Learning from mutations in a minibinder against a MazG-like protein

The target is a MazG-like protein from bacteria, and the sequence used here may be one domain of it. The binder is a minibinder of 93 residues. All structures and binding effects described here come from computer models, and no experiment has yet tested them.

Target sequence: MAKLDFIQLKERSKQIRKSYHQLEKQHHQTEWTVEEDALAFLTDAGLVGRNIMSQQERWPKTNSKKELEHKLGECVWWLTILADRTEIDIEEATDKFLNKTEQLF
Starting binder sequence: MDKYEKVFEFALEKVKNSEGFLNDSELEEEIIKFITEQSGGDEEEGDKLFQLLFLRLVVLQDLKENGLLSNKEVVEKIKDKILNFFSRFQEIH

In silico complex, binder last:
Amino acid sequence: MAKLDFIQLKERSKQIRKSYHQLEKQHHQTEWTVEEDALAFLTDAGLVGRNIMSQQERWPKTNSKKELEHKLGECVWWLTILADRTEIDIEEATDKFLNKTEQLF
Amino acid sequence: MDKYEKVFEFALEKVKNSEGFLNDSELEEEIIKFITEQSGGDEEEGDKLFQLLFLRLVVLQDLKENGLLSNKEVVEKIKDKILNFFSRFQEIH
């Protein structure tokens, strides 16, 4: 199976988060809370905007396309983790948003 | 005043005096100038300062929309919480 789907996204994202929880325990004595995960998402999302500004030539930076690719994947990971930790199915949330929004047009 | 304190004061001033942050080309130009000056043009330091600035703007805008920006105790508590978080973020990520 070469193509990522929502089942694999959710499962793989949780495993990566468990590894980060171990690092957080080693450095900070506790796992990060879901609120701290949300702040991490916002912090990384800032660099999506920053690298887009470089791609649009409004604020040039080296390697911004590669870094944008990385941050986009990382933000999808964060959103998947936040959905899991708040007991929301990210696939269902996405489908619901798309269906509702398509009805506006 | 250290760089992180300057970032907070810059963000606070902009939230108090501005409408909209991302689509205002004058604000965008001011942000670019500010980050470039504080980072000395270093791209890695600039990214870190921009991450903190963006986080500050989002949170301070939310406080303003909830009528809490004039509450000094709330603002100081959130200012400290975000700085402590940001330091831990830099150690892991």

In the starting model, three binder helices meet the target. On helix 2, Ile32 and Ile35 lie against target Trp59, and Glu28 forms a salt bridge with target Arg58. On helix 3, Glu43 hydrogen-bonds to target Thr62, Asp47 pairs with target Arg50 and Lys61 although target Glu67 brings a like charge close by, and Phe50 covers target Gly46, Arg50 and Trp59. Gln51, Phe54 and Leu55 continue that helix along target Thr43, Gly46 and Leu42. On helix 4, Phe85 and Phe89 fill a greasy area around target Trp32 and Ala40, Arg88 pairs with target Glu36, Glu91 hydrogen-bonds to target His28, and Ile92 sits among target Tyr20, Leu23, His27 and His28.

Each trial mutates the running best, which changes only when a variant is predicted to be better.

Trial 1
Problem: Arg88Leu together with Glu91Asn would impair recognition of the target. True?
Solution: True; recognition is predicted to be impaired, and the starting design remains the running best. Both positions are on helix 4. Arg88 touches target His28 and pairs with target Glu36; Leu88 keeps only the His28 contact. Glu91 loses its hydrogen bond to His28, and Asn91 has no steady contact. A likely reason is that uncharged leucine cannot answer the charge of Glu36, though the two mutations are not separated.

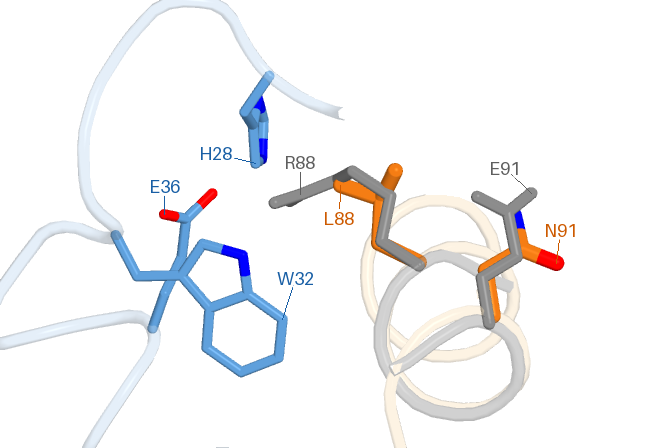
Arg88Leu and Glu91Asn near target His28, Trp32 and Glu36, with the old side chains gray, the new ones orange and the target's residues blue. The close-ups each come from a single predicted structure, whose polar contacts are dashed; the text goes by what most predictions agree on, which may be fewer bonds.

Trial 2
Problem: Evaluate how Phe85His with Glu91Ile affects this binder compared with the running best.
Solution: It probably underperforms the reference, so it is not carried forward. On helix 4, Phe85 lies against target Trp32, Glu36, Leu39 and Ala40. His85 loses Glu36 but gains hydrogen bonds to Thr43 and to the backbone of Leu39 and Ala40. Ile91 gives up the hydrogen bond to His28 for slight contact with His27 and His28. Perhaps the more polar histidine suits this greasy patch less well, even with its new hydrogen bonds.

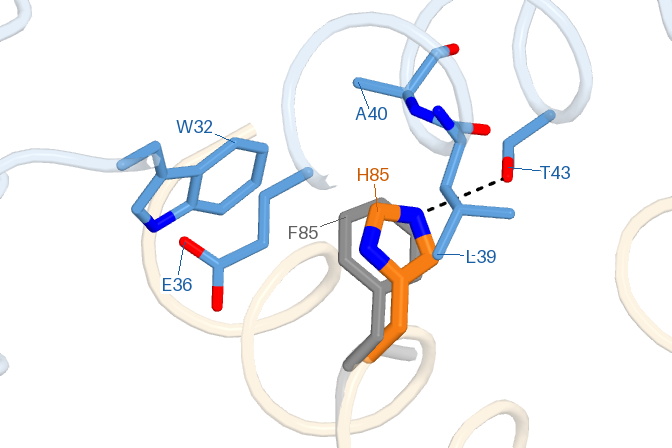
Phe85His beside target Trp32, Glu36, Leu39, Ala40 and Thr43.

Trial 3
Problem: When you have a moment, I would like to know how the Leu55Asn and Phe85Leu variant compares with the running best in its affinity for the target.
Solution: It is predicted to fall far short, and the running best stays. Leu55, on helix 3, rests on target Leu42. Asn55 keeps that contact and adds hydrogen bonds to Thr43 and to the backbone of Leu39. Across on helix 4, Leu85 no longer reaches target Trp32 or Ala40. The loss may reflect a polar group placed against Leu42, a smaller side chain at 85, or both.

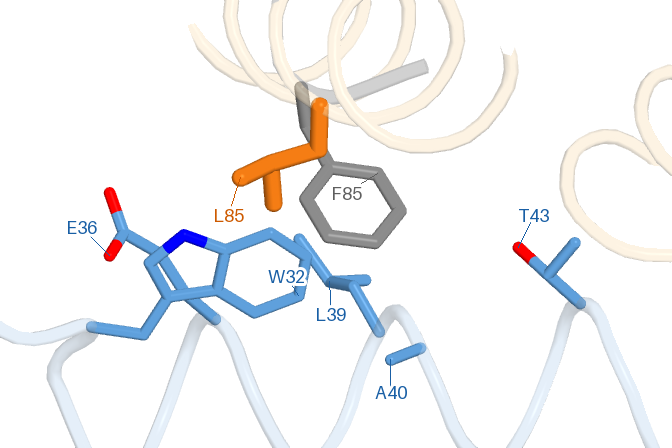
Phe85Leu beside target Trp32, Glu36, Leu39, Ala40 and Thr43.

Trial 4
Problem: I would appreciate it if you could let me know whether the Phe50Leu and Leu55Phe substitutions, made together, tend to improve or spoil binding to the target.
Solution: They are predicted to spoil it, and neither is kept. Both sit on helix 3. Leu50 still meets target Arg50 and Trp59 but loses Gly46. Phe55 trades target Leu42 for Leu39 and Thr43. Nearby, Asp47 loses its packing on Lys61, while Gln51 picks up hydrogen bonds to Thr43 and Asp44. Leucine's smaller, non-aromatic side chain may cover less of this surface than phenylalanine did.

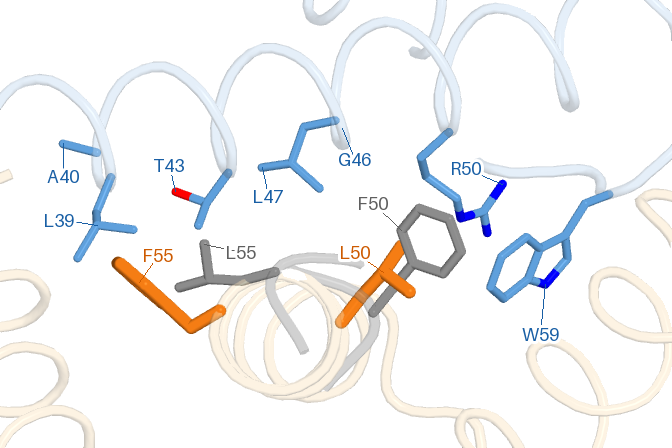
Phe50Leu and Leu55Phe among target residues including Leu39, Thr43, Gly46, Arg50 and Trp59.

Trial 5
Problem: Does combining Phe54Met with Phe89His render the binder less effective at binding the target?
Solution: Yes, it is predicted to be less effective, and the running best is unchanged. Phe54, on helix 3, packs against target Gly46; Met54 makes only slight contact there. Phe89, on helix 4, spans target Trp32, Ala40, Thr43 and Asp44, whereas His89 keeps only Trp32 and Ala40. The smaller ring at 89 may simply cover less of the target.

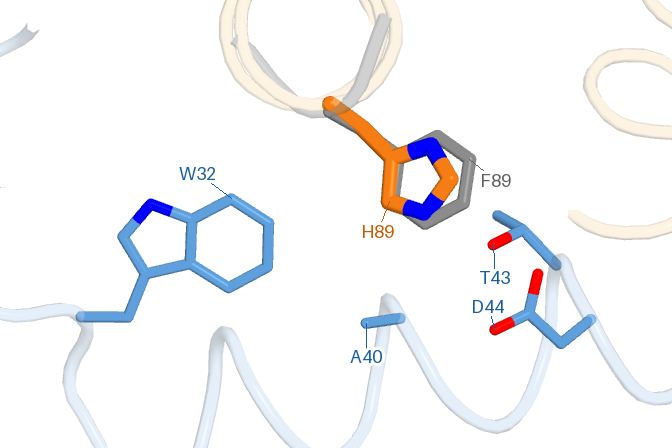
Phe89His beside target Trp32, Ala40, Thr43 and Asp44.

Trial 6
Problem: Is the pair Phe85Tyr and Arg88Leu tolerated without loss of affinity?
Solution: No, some affinity is predicted to be lost, so the pair is dropped. Tyr85 holds target Glu36 and Leu39 but lets go of Trp32 and Ala40. Leu88 again touches His28 without the salt bridge to Glu36. As in the first trial, the missing positive charge at 88 may matter, but the change at 85 could be just as responsible.

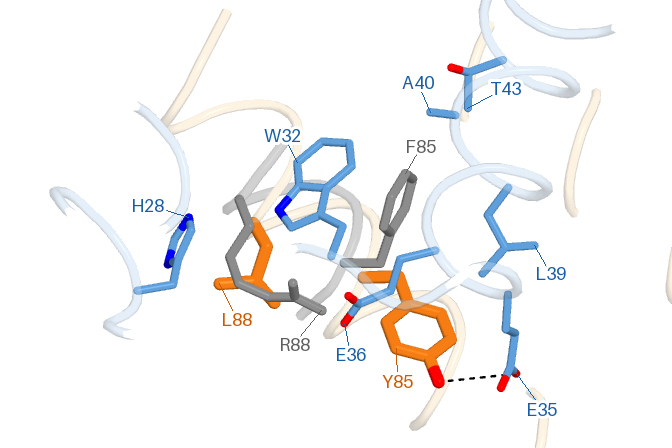
Phe85Tyr and Arg88Leu among target residues including His28, Trp32, Glu36, Leu39 and Ala40.

Trial 7
Problem: Glu43Ser together with Phe50His would impair recognition of the target. True?
Solution: True, and the predicted impairment is large; the running best stays. On helix 3, Glu43 packs against target Lys61 and Thr62 and hydrogen-bonds to Thr62 and its backbone. Ser43 retains little more than a brush with Lys61. His50 keeps Arg50 and Trp59 but loses Gly46. Serine is short and uncharged, which probably explains the emptied contacts at 43, though the share of each mutation is unknown.

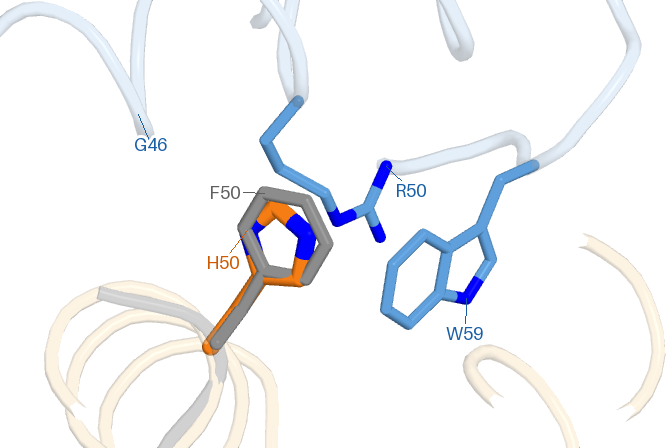
Phe50His beside target Gly46, Arg50 and Trp59.

Trial 8
Problem: Evaluate how Arg88Lys with Phe89Tyr affects this binder compared with the running best.
Solution: It probably outperforms the reference, and both mutations are carried forward. On helix 4, Lys88 keeps target His28 and the salt bridge to Glu36, and adds contact with Trp32. Tyr89 keeps all of Phe89's contacts and gains a hydrogen bond to Asp44. Tyrosine remains aromatic while adding a hydroxyl, which may suit a site that is part greasy and part polar. The pair is untested as single mutations.

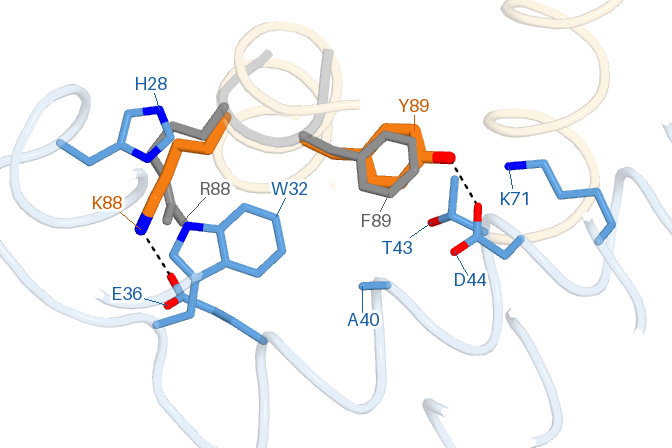
Arg88Lys and Phe89Tyr among target residues including His28, Trp32, Glu36, Ala40, Thr43 and Asp44.

Trial 9
Problem: When you have a moment, I would like to know how the Leu55Pro and Glu76Lys variant compares with the running best in its affinity for the target.
Solution: It is predicted to fall far short, so the running best from trial 8 stands. Pro55 still touches target Leu42, and position 76, on helix 4, has no steady contact before or after. Nearby, Asp47 loses its packing on Lys61 and Gln51 its hydrogen bond to the backbone of Thr43. Proline often disrupts helices, so a disturbed helix 3 is a plausible cause.

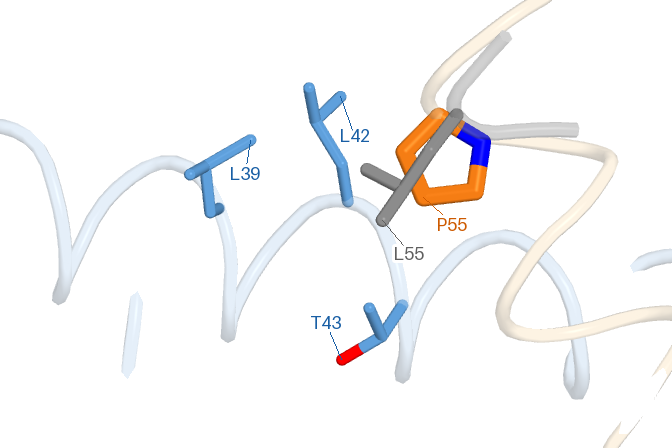
Leu55Pro beside target Leu39, Leu42 and Thr43.

Trial 10
Problem: I would appreciate it if you could let me know whether the Phe85Ala and Glu91Lys substitutions, made together, tend to improve or spoil binding to the target.
Solution: They are predicted to spoil it, and they are set aside. Ala85 keeps only target Leu39 of the four residues Phe85 covers. Lys91 packs against His28 but makes no hydrogen bond to it. Tyr89 gains a hydrogen bond to target Lys71 yet loses Trp32. Alanine is probably too small to fill the space left by phenylalanine.

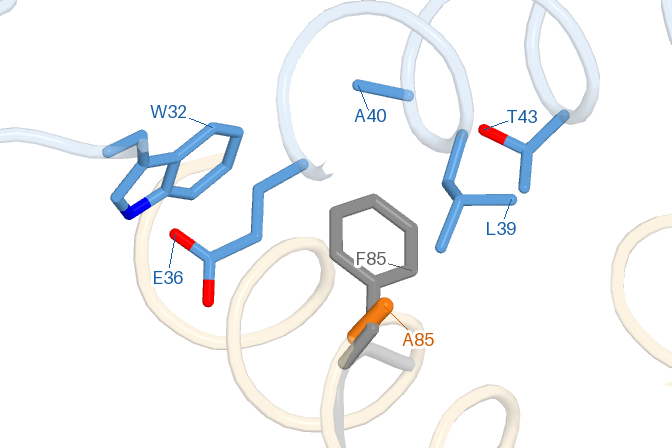
Phe85Ala beside target Trp32, Glu36, Leu39, Ala40 and Thr43.

Trial 11
Problem: Does combining Glu28Asn with Leu55Phe render the binder less effective at binding the target?
Solution: Yes, much less effective by prediction, and the running best holds. On helix 2, Asn28 still touches target Met53 but loses Arg58, salt bridge included. Phe55 keeps Leu42 and adds Leu39, so extra contact there brings no visible benefit. Losing the negative charge opposite Arg58 is a likely part of the cost.

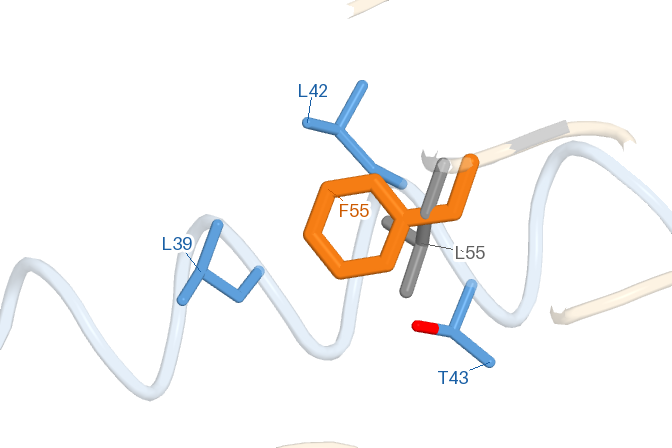
Leu55Phe beside target Leu39, Leu42 and Thr43.

Trial 12
Problem: Is the pair Asp47Asn and Lys88Asp tolerated without loss of affinity?
Solution: No, a large loss is predicted, and the running best stays. Asp47 pairs with target Arg50 and Lys61, and Lys88 with target Glu36. For the variant, the model settles on no reliable placement, so its new contacts cannot be read. The charges offer a clue: asparagine is neutral, and Asp88 would set a negative charge where Lys88 meets the negative Glu36.

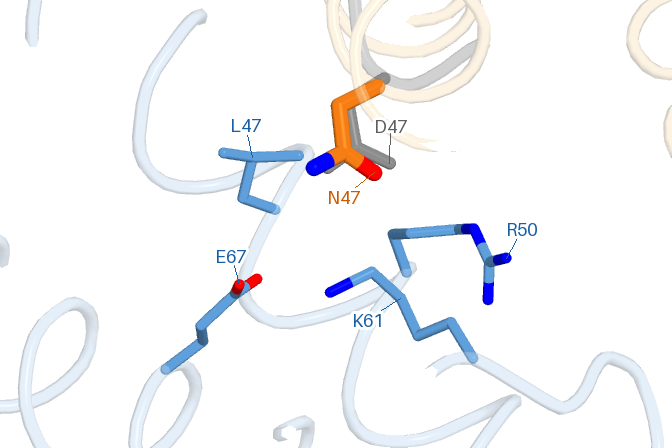
Asp47Asn beside target Leu47, Arg50, Lys61 and Glu67.

Trial 13
Problem: Lys88Tyr together with Glu91Tyr would impair recognition of the target. True?
Solution: True, recognition is predicted to be impaired, and neither mutation is kept. Tyr88 stays against target His28 but loses Trp32 and the salt bridge to Glu36. Tyr91 swaps the hydrogen bond to His28 for packing on His27, while neighboring Ile92 loses Leu23 and His27. Tyrosine's lack of positive charge at 88 probably contributes.

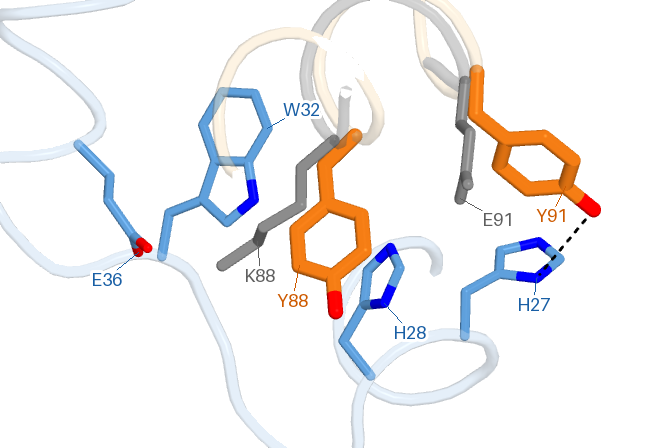
Lys88Tyr and Glu91Tyr beside target His27, His28, Trp32 and Glu36.

Trial 14
Problem: Evaluate how Glu28Leu with Leu55Val affects this binder compared with the running best.
Solution: It probably underperforms the reference, so the running best does not change. Leu28 keeps target Met53 but loses Arg58 and its salt bridge, and Ile32 loses its own contact with Met53. Val55 holds Leu42 and adds Thr43. The uncharged side chain at 28 is the likelier weak point, since the contacts at 55 look intact.

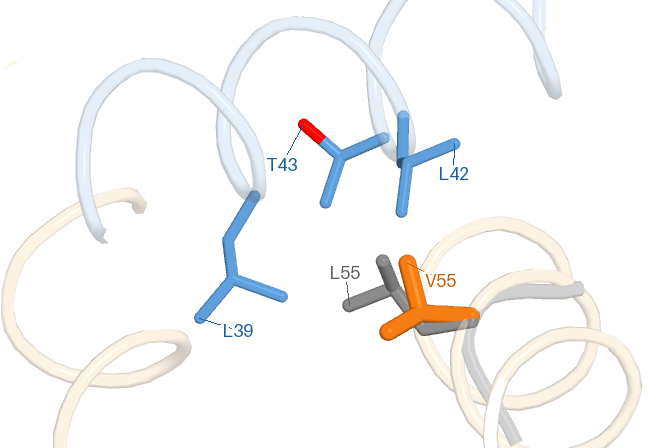
Leu55Val beside target Leu39, Leu42 and Thr43.

Trial 15
Problem: When you have a moment, I would like to know how the Phe54His and Leu55Val variant compares with the running best in its affinity for the target.
Solution: It is predicted to outperform the reference, and both mutations join the running best. His54 still packs against target Gly46, and Val55 keeps Leu42 while adding Thr43. Phe86 loses its contact with Thr43, as it does in many weaker variants, so that loss alone is a poor warning sign. The contacts change too little to explain the gain fully, and the pair's effects are not separated.

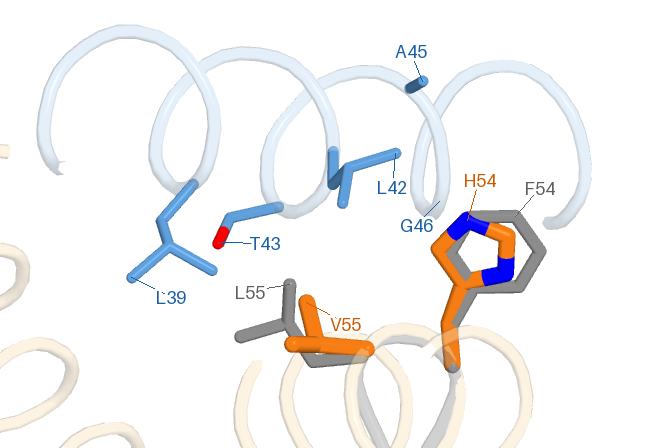
Phe54His and Leu55Val among target Leu39, Leu42, Thr43, Ala45 and Gly46.

Trial 16
Problem: I would appreciate it if you could let me know whether the Gln90Leu and Glu91Val substitutions, made together, tend to improve or spoil binding to the target.
Solution: They are predicted to do neither, and the running best stays as it was. Position 90, on helix 4, has no steady contact with either residue. Val91 replaces the hydrogen bond to target His28 with packing on His27 and His28. That greasy contact may roughly make up for the lost polar one.

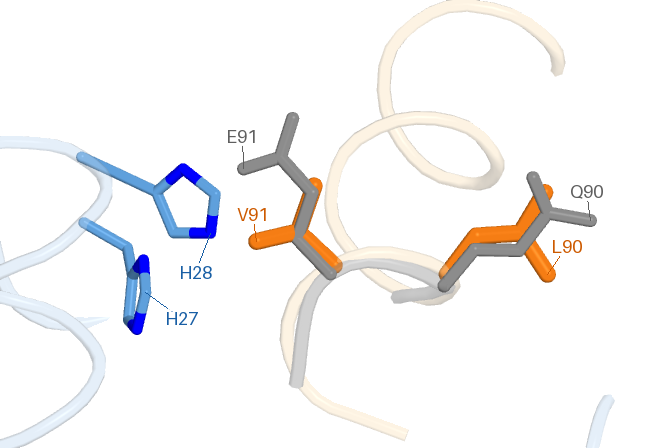
Gln90Leu and Glu91Val near target His27 and His28.

The overall best is therefore the variant from trial 15, which carries Phe54His, Leu55Val, Arg88Lys and Phe89Tyr and is predicted to bind far better than the starting design.

Final binder sequence: MDKYEKVFEFALEKVKNSEGFLNDSELEEEIIKFITEQSGGDEEEGDKLFQLLHVRLVVLQDLKENGLLSNKEVVEKIKDKILNFFSKYQEIH

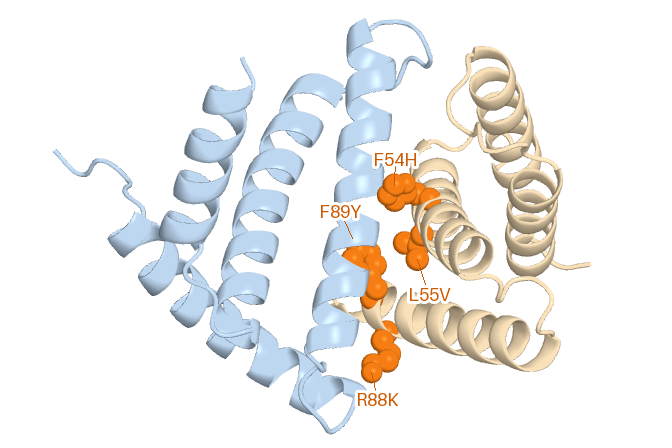
The whole final complex, with the target pale blue, the binder pale orange and the side chains that differ from the start shown as orange spheres.

What does this target want from a binder? The predictions favor a large aromatic at 85 against target Trp32, Glu36, Leu39 and Ala40; phenylalanine is kept, and every variant with histidine, leucine, tyrosine or alanine there does worse. They favor a positive charge at 88 facing Glu36, with lysine in the best design and leucine, tyrosine and aspartate all in weaker ones. At 89, tyrosine suits the mixed surface of Ala40, Thr43 and Asp44, while histidine appears in a losing pair.

On the other side of the interface, the predictions favor keeping acids at 28, 43 and 47 to meet target Arg58, Thr62, and Arg50 with Lys61, and keeping phenylalanine at 50 by Trp59. Position 55 wants a modest greasy side chain: valine is in the best design, though also in one losing pair, while asparagine, proline and phenylalanine appear only in losing ones. Histidine at 54 is acceptable beside Gly46. Position 91 is less clear, since valine with Gln90Leu is neutral but other replacements come in weaker pairs.

The things to avoid are lost or reversed charges opposite charged target residues, shrunken aromatics at 85, and proline within helix 3. Because every trial changes two residues at once, these lessons about single positions remain tentative.